The binder covers a largely helical face of a restriction endonuclease from Cardiobacterium, where nonpolar side chains lie among charged and polar ones and short loops border the helices. The binder is an antibody Fv. Every structure and outcome here is a computed prediction, with no assay behind it.

Target sequence: MNLLKQQDLLNITDDHKLLETMTLSMPFLLEVVATIVQASRSVHPQAPESYKGAGIWGLGSALIRERLVPFGWEVKSHRNDEQIIHRISGVSITVKKGDKHTGLPGLPVSQKSPAGELIQEAVTQNGQLLLFPHAAPPQSLQRWFLLVYDDGINARAEFSLPITLSRNGRRFAQFARRIIIPIEAYMNDVIPLNPNETQDDFEIKVKKSG

Starting design: VH: QVQLVQSGAEVKKPGSSVKVSCKASGGIFKIMEISWVRQAPGQGLEWMGSILPVEDEINYAQKFQGRVTITADESTSTAYMELSSLRSEDTAVYYCARNFHYMFDHWGQGTLVTVSS VL: DIQMTQSPSSVSASVGDRVTITCRASQGVSIFLNWYQQKPGKAPKLLIYATKTLQSGVPSRFSGSGSGTDFTLTISSLQPEDFATYYCQQSSDGWTFGQGTKVEIK

Modelled complex:
């Protein structure tokens, strides 16, 4: 499991094919990111930053849960470290707000906020799993990050596997892989995909219990 | 809700080409992956190919390579499938469908293409 | 290519009967198996994805089971509107449909 998974990471250069080994797809990641960007742009500008961050994770997690759980993914929460895990493929997804370099190849990227203890442990474990897959426990996970950046004008995203931290431990440094999610092709007024959006959705508004 | 609306039925002669359209609404066309699936009369379903416009990612089934061309026009939110060198066995209903996370969750109404002399 | 074989090719049954359709893959497809319903003159409609998950709006009398190479669609109590052809489809490696099973109601 661990060795085969690390071999796929190193040997599969096509991003779409690598995503398939994780029971993911580019169209799915595009829709998740589009949903997150729409939600982010709909939050009142004066809302607290903690609310904006929670909204992004909550909406991303909801879509991921709806579409991935039937394929054997599970949600795990621990001290505000929320993961969406596929144990058969040995992968987890954590959704985070990315810094201004998100989605830009060749530039150093990290999450917007400094990495806390649980994220630092996740990145360290990613590096250990890459270097020593035979020594890692059989249930070890690659901790992938879905990083989403949106300043209200430019939206960018990537699905990335950090393996080292900066000297002070607060930022991602090196990555085993960075998969650019080409959301950047959208204009400022891109209308995100909404699974419930229809031309006649006023009946949906009447049903509060749904 | 995603909706896919296809062009109307066509009658074609052997050796000619047909181009079927599929107009998408209710989503962002540029990030939709659209597949083409055909069904000969009384027969099953056969995948022909797909396009993801945002990456200009086009895939063809091996059986149709060289005869099928799939394109997209983002300004009209429309995907196209063109099948050349038509034969009588190409008589079928041609569907477009959204390929989303290992399933086809939305389908066009179908376009009957009849190839006869 | 992964080939999908459905059985039976057709079944004739009465309203209220339990109907079982099987689908076999030529190699393992894990849980990546979908079921579609197609009524005459209509496009296919997704019923079940990921082996056993019902698409929204599909009645609970439909169920899916299986894994790997052997899969089953079950209609627990056949209704008149279930007259249709049913297709399995693997999505593990490419897209391959079974040849279909026609369900006829007496």
């Amino acid at each position: 499991m661990n060795l085969l998974k690390q071999q796929d990471l190193l040997n599969i250069t096509d991003d779409h094919k690598l995503l398939e080994t994780m029971t993911l797809s580019m169209p799915f990641l595009l829709e998740v990111v589009a949903t997150i960007v729409q939600a982010s742009r709909s939050v009142h500008p004066q809302a607290p930053e903690s609310y904006k961050g929670a909204g992004i994770w909550g909406l991303g997690s909801a879509l991921i849960r709806e579409r991935l759980v039937p394929f054997g993914w599970e949600v795990k929460s621990h001290r505000n470290d929320e993961q969406i895990i596929h144990r058969i493929s040995g992968v987890s997804i954590t959704v985070k707000k990315g810094d201004k370099h998100t989605g830009l190849p060749g530039l150093p990227v990290s999450q917007k906020s400094p990495a806390g203890e649980l994220i630092q442990e996740a990145v360290t474990q990613n590096g250990q799993l890459l270097l020593f897959p035979h020594a890692a426990p059989p249930q070890s996970l690659q901790r992938w990050f879905l990083l989403v950046y949106d300043d209200g004008i430019n939206a960018r995203a990537e699905f990335s596997l950090p393996i080292t931290l900066s000297r002070n431990g607060r930022r991602f440094a090196q990555f085993a892989r960075r998969i650019i999610i080409p959301i950047e092709a959208y204009m400022n007024d891109v209308i995100p995909l909404n699974p419930n959006e229809t031309q006649d959705d006023f009946e949906i508004k009447v049903k509060k219990s749904g | 809700q995603v909706q896919l609306v296809q062009s109307g039925a066509e009658v074609k002669k052997p050796g000619s080409s047909v181009k079927v359209s599929c107009k998408a609404s209710g989503g962002i066309f540029k990030i939709m992956e659209i597949s083409w699936v055909r069904q000969a009369p009384g027969q099953g379903l056969e995948w022909m190919g797909s396009i993801l416009p945002v990456e200009d990612e086009i895939n063809y089934a091996q059986k149709f390579q060289g005869r099928v061309t799939i394109t997209a026009d983002e300004s009209t939110s429309t995907a196209y499938m063109e099948l050349s060198s038509l034969r009588s066995e190409d008589t079928a209903v041609y569907y477009c469908a959204r390929n989303f996370h290992y399933m086809f969750d939305h389908w066009g109404q179908g376009t009957l293409v009849t190839v006869s002399s | 290519d992964i080939q999908m074989t459905q059985s039976p090719s057709s079944v004739s049954a009465s309203v209220g009967d339990r109907v079982t359709i099987t689908c076999r893959a030529s190699q393992g497809v894990s849980i990546f198996l979908n079921w579609y319903q197609q009524k005459p003159g209509k496009a296919p409609k997704l019923l079940i994805y990921a082996t056993k998950t019902l698409q929204s709006g599909v009645p609970s009398r439909f169920s899916g089971s299986g894994s790997g190479t052997d899969f089953t669609l079950t209609i627990s109590s056949l209704q008149p509107e279930d007259f249709a052809t049913y297709y399995c489809q693997q999505s593990s490696d490419g897209w391959t449909f079974g040849q279909g099973t026609k369900v006829e109601i007496k």

Numbering runs sequentially along each chain, rather than by an antibody scheme. Binder residues and edits are marked VH or VL, and unmarked residues belong to the target. The starting design serves as the first lead.

## Histidine at VH 102

If the binder carries VH Tyr102→His, does its predicted binding get stronger? No, it weakens sharply.

VH Tyr102, in CDR-H3, rests against Thr23, Leu24 and Phe71 and hydrogen-bonds to the backbone of Leu24. The mutant cannot be placed reliably on the target. Histidine's smaller, more polar ring is probably a poor match for these mostly nonpolar neighbours.

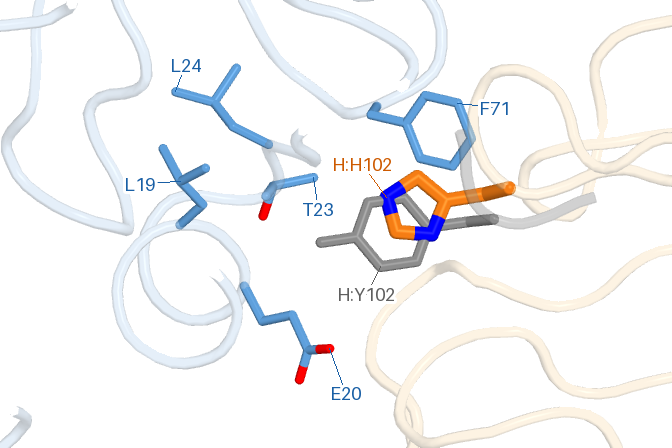
VH Tyr102→His overlaid on the earlier pose, with the old side chain gray, the new one orange, and target residues including Thr23, Leu24 and Phe71 blue. These views use one predicted model apiece and draw its polar contacts as dashes; the discussion ignores those that don't recur across predictions.

## Glutamines at VH 27 and 52

Is the mutant with VH Gly27→Gln and VH Leu52→Gln an improvement or a regression on the current lead? A large predicted regression.

VH Gly27, in CDR-H1, has no lasting contact with the target, while VH Leu52, in CDR-H2, lies against Met26, Pro27 and Leu30. The mutant has no dependable pose. An amide may sit badly on that greasy patch, or losing glycine may strain the loop; the pair cannot tell us which.

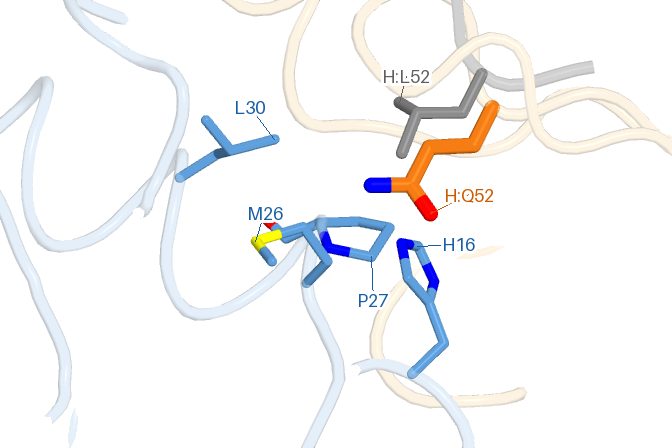
VH Leu52→Gln overlaid on the earlier pose, beside Met26, Pro27 and Leu30.

## Phenylalanine at VH 102

What does VH Tyr102→Phe mean for binding? It is predicted to enhance it.

Removing the hydroxyl gives up the hydrogen bond to Leu24, but the ring stays against Thr23, Leu24 and Phe71 and now meets Glu20. Elsewhere, VH Val54 picks up Leu30. The ring's fit seems to matter more than the hydrogen bond, which may not repay the cost of taking a hydroxyl out of water. This mutant becomes the current lead.

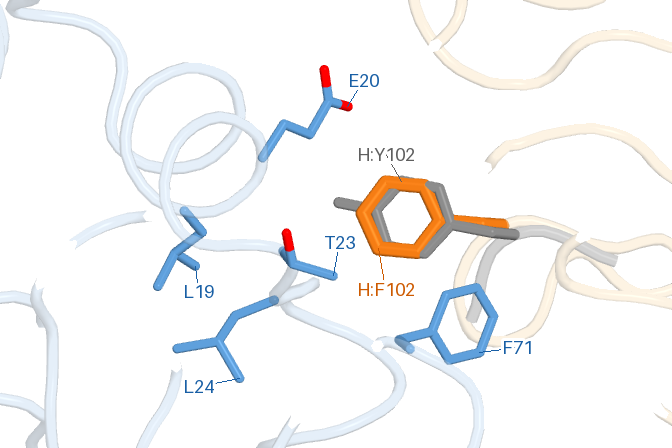
VH Tyr102→Phe among Glu20, Thr23, Leu24 and Phe71.

## Tryptophan at VL 32

Does VL Phe32→Trp leave affinity intact? No, predicted affinity drops steeply.

VL Phe32, in CDR-L1, touches Thr23 and Phe71, both also contacted by VH Phe102. With tryptophan, no credible binding pose emerges. The double ring may be too bulky for this shared corner.

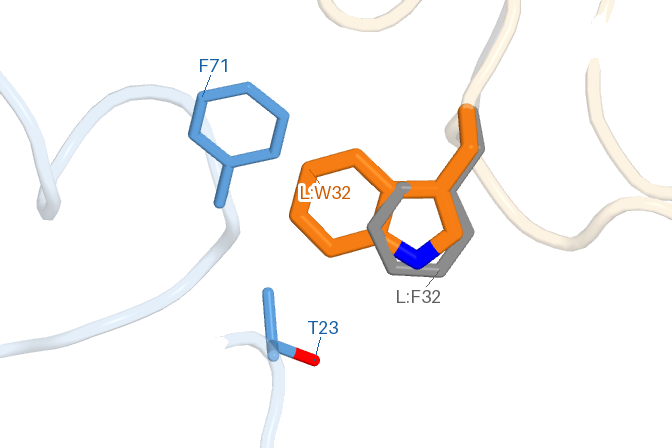
VL Phe32→Trp overlaid on the earlier pose, near Thr23 and Phe71.

## Methionine at VH 102, tryptophan at VL 32

Do VH Phe102→Met and VL Phe32→Trp make a better, worse or equivalent binder? A much worse one, by prediction.

Both original rings press on Thr23 and Phe71, and the mutant's position on the target is uncertain. Tryptophan alone already has this effect, so we learn only that a flexible methionine nearby does not rescue it.

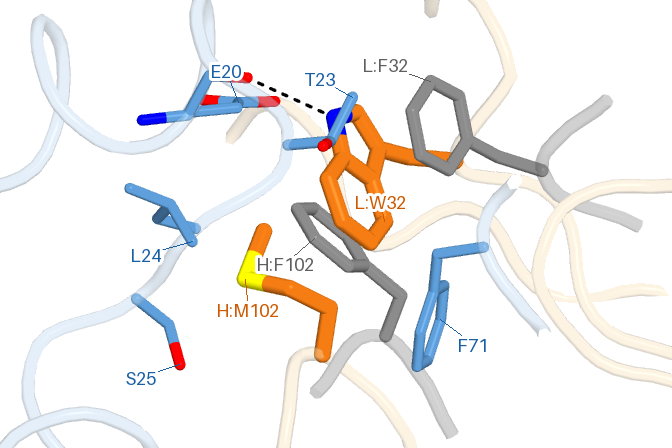
VH Phe102→Met and VL Phe32→Trp, with Glu20, Thr23, Leu24 and Phe71.

## Tyrosine at VH 101

Is the binder improved by VH His101→Tyr? It appears not; modelled binding worsens greatly.

VH His101, in CDR-H3, nestles among Leu24, Phe28, Leu68 and Phe71 and hydrogen-bonds to Ser25. The mutant yields no trustworthy pose. Tyrosine is longer and carries its polar group elsewhere, so it plausibly crowds the site and misses Ser25.

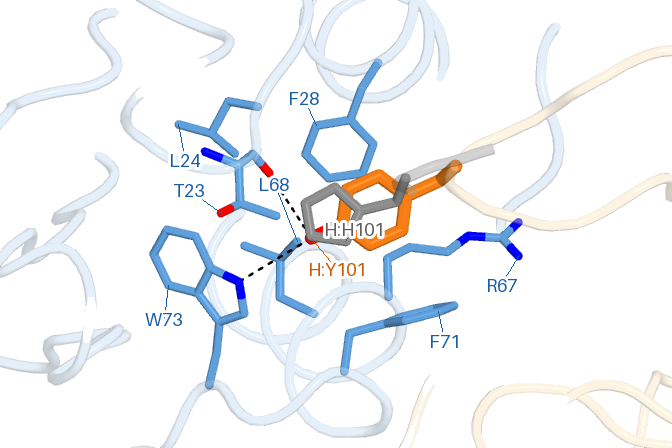
VH His101→Tyr surrounded by Leu24, Phe28, Leu68 and Phe71.

## Arginine at VH 54

With VH Val54→Arg, would the binder hold its target more tightly? No, it is expected to bind far more weakly.

VH Val54, in CDR-H2, tucks against Leu30 and Pro182. The arginine mutant finds no convincing placement. A long, charged side chain is likely hard to accommodate where a compact one meets nonpolar surface.

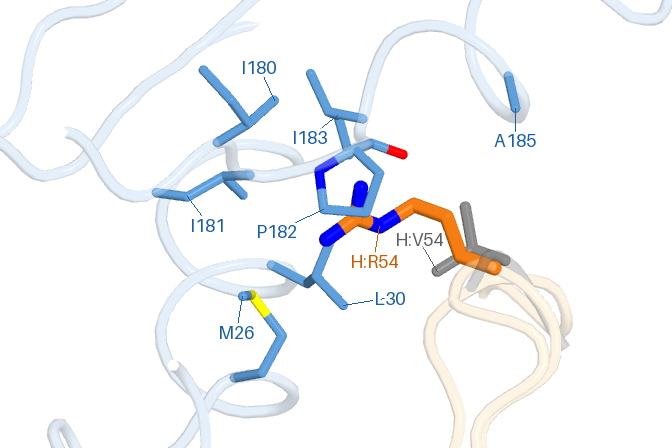
VH Val54→Arg overlaid on the earlier pose, near Leu30 and Pro182.

## Glutamate at VH 52

Is VH Leu52→Glu a step forward or back from the current lead? A long step back in predicted binding.

In the current lead, VH Leu52 leans on Leu30; with glutamate, the pose is unresolved. Burying a carboxylate against leucine is generally costly. Together with the earlier glutamine mutant, this suggests that the position needs a hydrophobic residue.

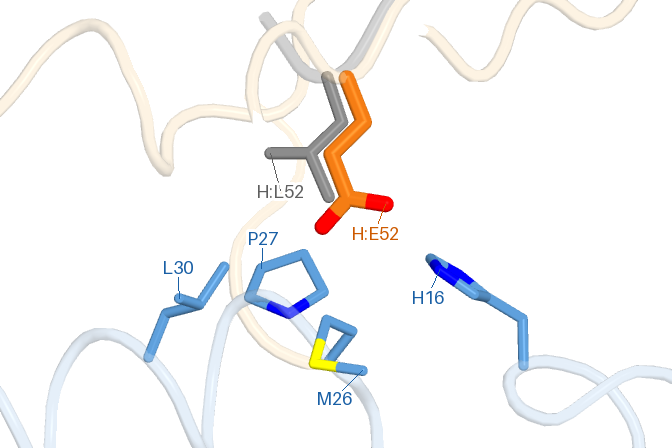
VH Leu52→Glu overlaid on the earlier pose, beside Met26, Pro27 and Leu30.

## Arginine at VH 28

How does VH Ile28→Arg affect binding? Computed binding is enhanced.

VH Ile28, in CDR-H1, touches only Tyr186. Arginine keeps that contact, reaches Ala34, forms a salt bridge with Glu31 and hydrogen-bonds to Gln38 and Tyr186. Its long stem and charged tip appear well suited to polar partners that isoleucine cannot engage. The edit joins the current lead.

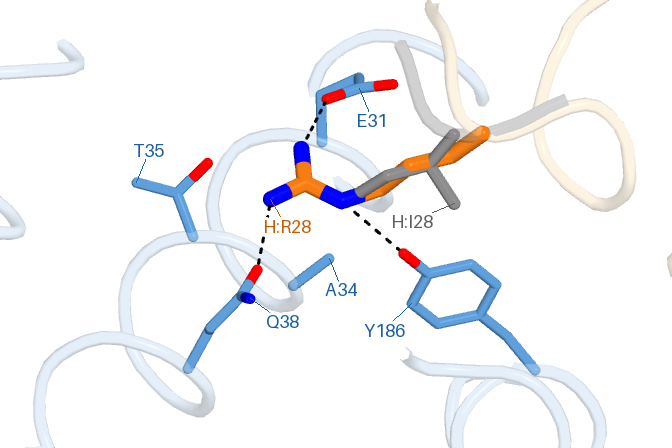
VH Ile28→Arg with Glu31, Ala34, Gln38 and Tyr186.

## Valine at VL 31, leucine at VL 32

Is affinity preserved with VL Ile31→Val and VL Phe32→Leu? More than preserved: predicted affinity increases.

Both smaller CDR-L1 side chains still touch Phe71, although VL Leu32 lets go of Thr23. Farther away, VH Arg28 gains a hydrogen bond to Thr35. Less bulk may let the Fv settle more comfortably, consistent with the tryptophan result, but neither edit can be credited alone. Both are carried forward.

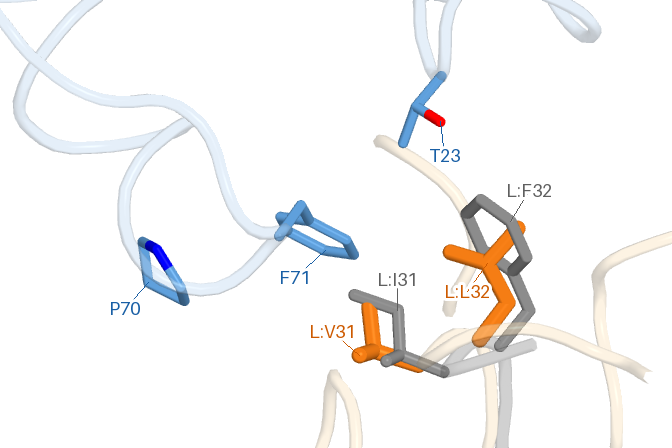
VL Ile31→Val and VL Phe32→Leu near Thr23, Pro70 and Phe71.

## Arginine at VH 102

Does VH Phe102→Arg bind better, worse or about equally? Far worse, according to the prediction.

The ring's contacts with Glu20, Thr23, Leu24 and Phe71 give way to a complex with no reliable pose. Glu20 might look like a partner for arginine, but placing a charge beside Leu24 and Phe71 probably costs more than it could return.

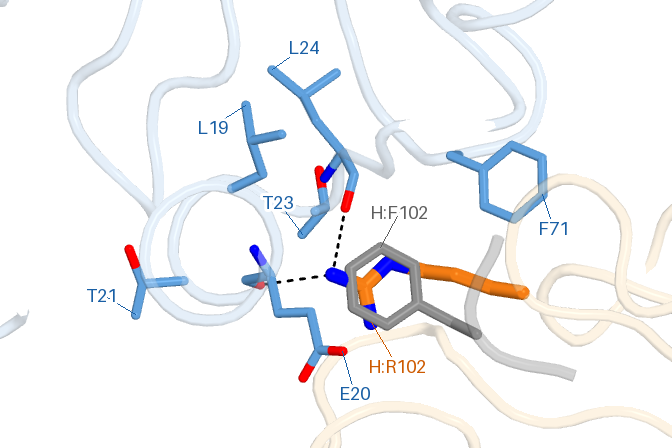
VH Phe102→Arg among Glu20, Thr23, Leu24 and Phe71.

## Leucine at VH 102

Does VH Phe102→Leu improve the binder? Apparently not; predicted binding falls a long way.

Leucine keeps Thr23 and Phe71 but loses Glu20 and Leu24. VH His101 slips off Leu68 and VH Val54 off Leu30. New contacts with Thr23, from VL Leu32 and through a hydrogen bond from VH His101 to its backbone, do not compensate. Hydrophobicity alone seems insufficient: the site appears to need the reach and flat face of a six-membered ring.

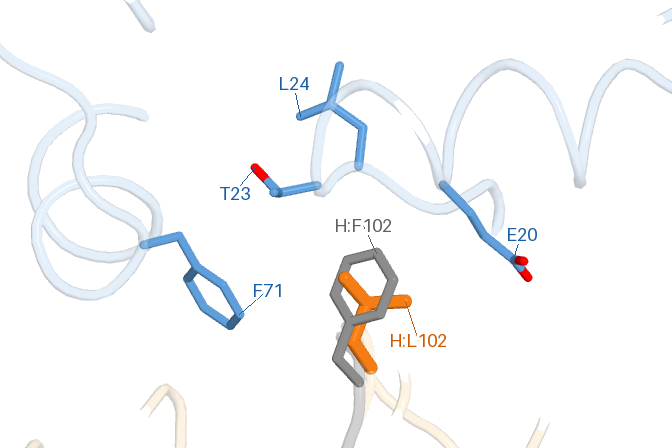
VH Phe102→Leu with Glu20, Thr23, Leu24 and Phe71.

## Tyrosine at VH 57

If the binder carries VH Glu57→Tyr, does binding strengthen? Yes, it is predicted to.

VH Glu57, in CDR-H2, puts a negative charge close to Asp14. Tyrosine instead hydrogen-bonds to Asp14 and lies against both it and His16. Trading a likely repulsion for favorable contacts seems to outweigh VH Val54 losing touch with Leu30. This mutant is now the current lead.

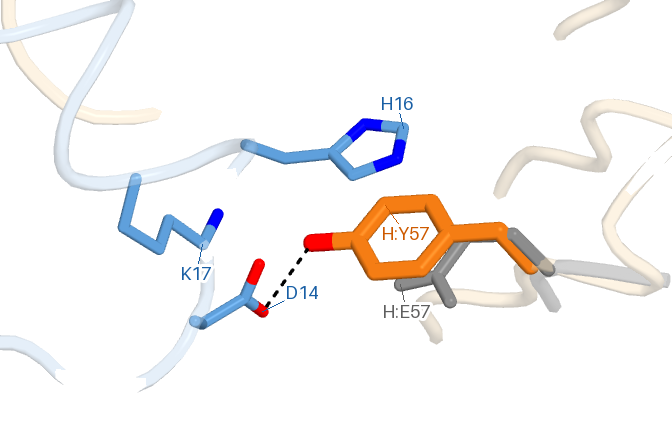
VH Glu57→Tyr beside Asp14, His16 and Lys17.

## Glutamine at VH 59

Is VH Asn59→Gln an improvement or a regression? Neither; its predicted binding is on par with the current lead.

VH Asn59, in CDR-H2, only grazes Lys17, and the longer glutamine forms a hydrogen bond with it. A bond between flexible side chains may be worth little when water can satisfy both. The edit is not kept.

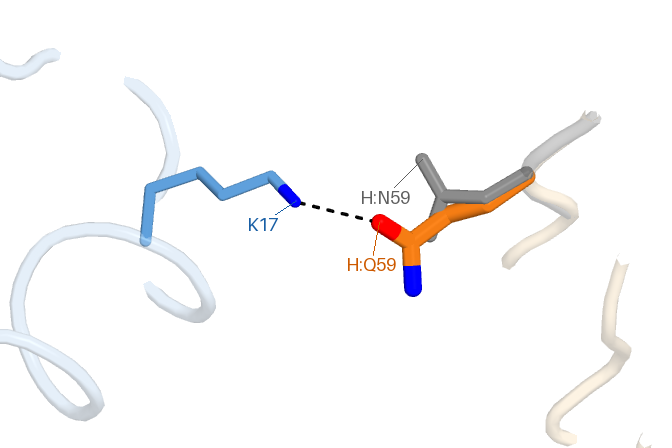
VH Asn59→Gln next to Lys17.

## Alanine at VH 54, lysine at VH 101

What follows from VH Val54→Ala together with VH His101→Lys? Greatly reduced binding in the model.

Where valine rests on Pro182, alanine merely brushes it and Ala185. Lysine retains Phe28, Arg67 and Phe71, but loses Leu24, Leu68 and the Ser25 hydrogen bond, and brings positive charge close to Arg67.

VL Leu32 gains Thr23, but CDR-H1 loosens: VH Arg28 loses its hydrogen bond to Thr35, VH Lys30 its bond to the Ala185 backbone, and VH Ile31 its contact with Glu31. Lost packing and repulsion are both plausible causes, and the edits' shares cannot be separated.

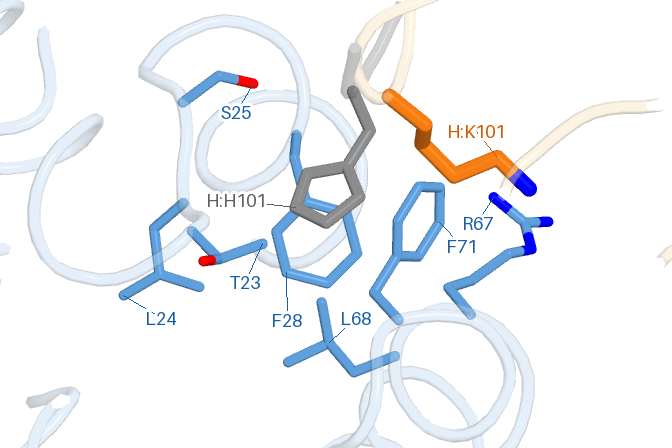
VH His101→Lys with Leu24, Ser25, Phe28, Arg67, Leu68 and Phe71.

## Proline at VH 57

Does affinity survive VH Tyr57→Pro intact? No, it is predicted to drop.

Tyrosine's hydrogen bond to Asp14 and its packing with Asp14 and His16 vanish, and proline makes no consistent contact in their place. Since proline is uncharged, tyrosine seems to offer more than relief from repulsion, though proline may also distort the backbone.

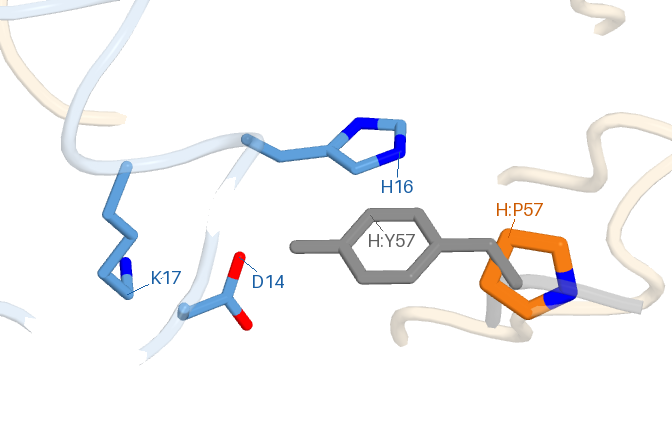
VH Tyr57→Pro near Asp14 and His16.

## Lysine at VH 28, glutamate at VH 57

Do VH Arg28→Lys and VH Tyr57→Glu give a better, worse or equivalent binder? A worse one is predicted.

Lysine keeps the positive charge but only rests on Tyr186, without arginine's salt bridge, hydrogen bonds or Ala34 contact. Glutamate gives up tyrosine's contacts and again faces the like charge of Asp14. VH Ile31 also loses Glu31, and VH His101 loses Arg67. Glutamate has already fared worse than tyrosine here, so lysine's own cost is uncertain.

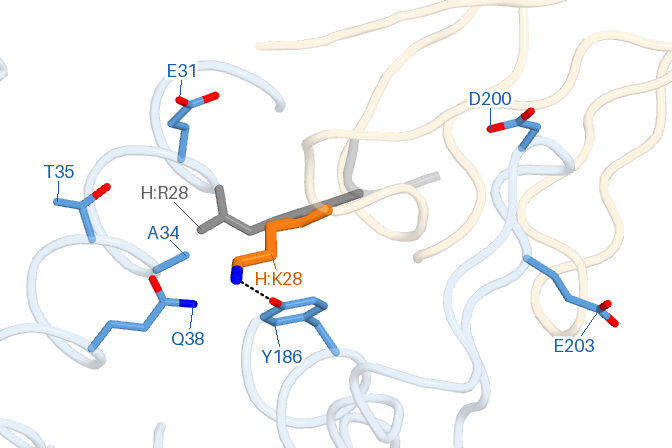
VH Arg28→Lys with Glu31, Ala34, Thr35, Gln38 and Tyr186.

## What the target wants

The best design combines VH Ile28→Arg, VH Glu57→Tyr, VH Tyr102→Phe, VL Ile31→Val and VL Phe32→Leu. It has a confidently modelled interface and is predicted to bind far better than the start.

Final design: VH: QVQLVQSGAEVKKPGSSVKVSCKASGGRFKIMEISWVRQAPGQGLEWMGSILPVEDYINYAQKFQGRVTITADESTSTAYMELSSLRSEDTAVYYCARNFHFMFDHWGQGTLVTVSS VL: DIQMTQSPSSVSASVGDRVTITCRASQGVSVLLNWYQQKPGKAPKLLIYATKTLQSGVPSRFSGSGSGTDFTLTISSLQPEDFATYYCQQSSDGWTFGQGTKVEIK

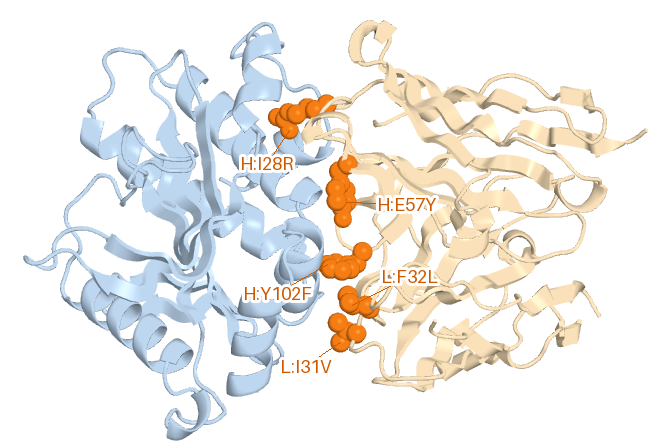
The final complex, with the target pale blue, the binder pale orange and side chains that differ from the start as orange spheres.

The predictions favor a closely fitted core around Leu24, Phe28 and Phe71. They prefer phenylalanine at VH 102 and histidine at VH 101, with modest aliphatic side chains at VL 31 and 32, a preference seen only as a pair. VH Phe100, VH Met103 and VL Tyr49 also cover this region but are untested. Toward Leu30 and Pro182, the predictions support keeping nonpolar VH Leu52 and VH Val54.

On the polar margins, they favor arginine at VH 28, reaching Glu31, Thr35, Gln38 and Tyr186, and tyrosine at VH 57, meeting Asp14 and His16. An extra hydrogen bond to Lys17 brings no clear gain.

They argue against glutamate at VH 52, arginine at VH 54 or 102, smaller side chains at VH 102, larger rings at VH 101 or VL 32, and a negative charge facing Asp14.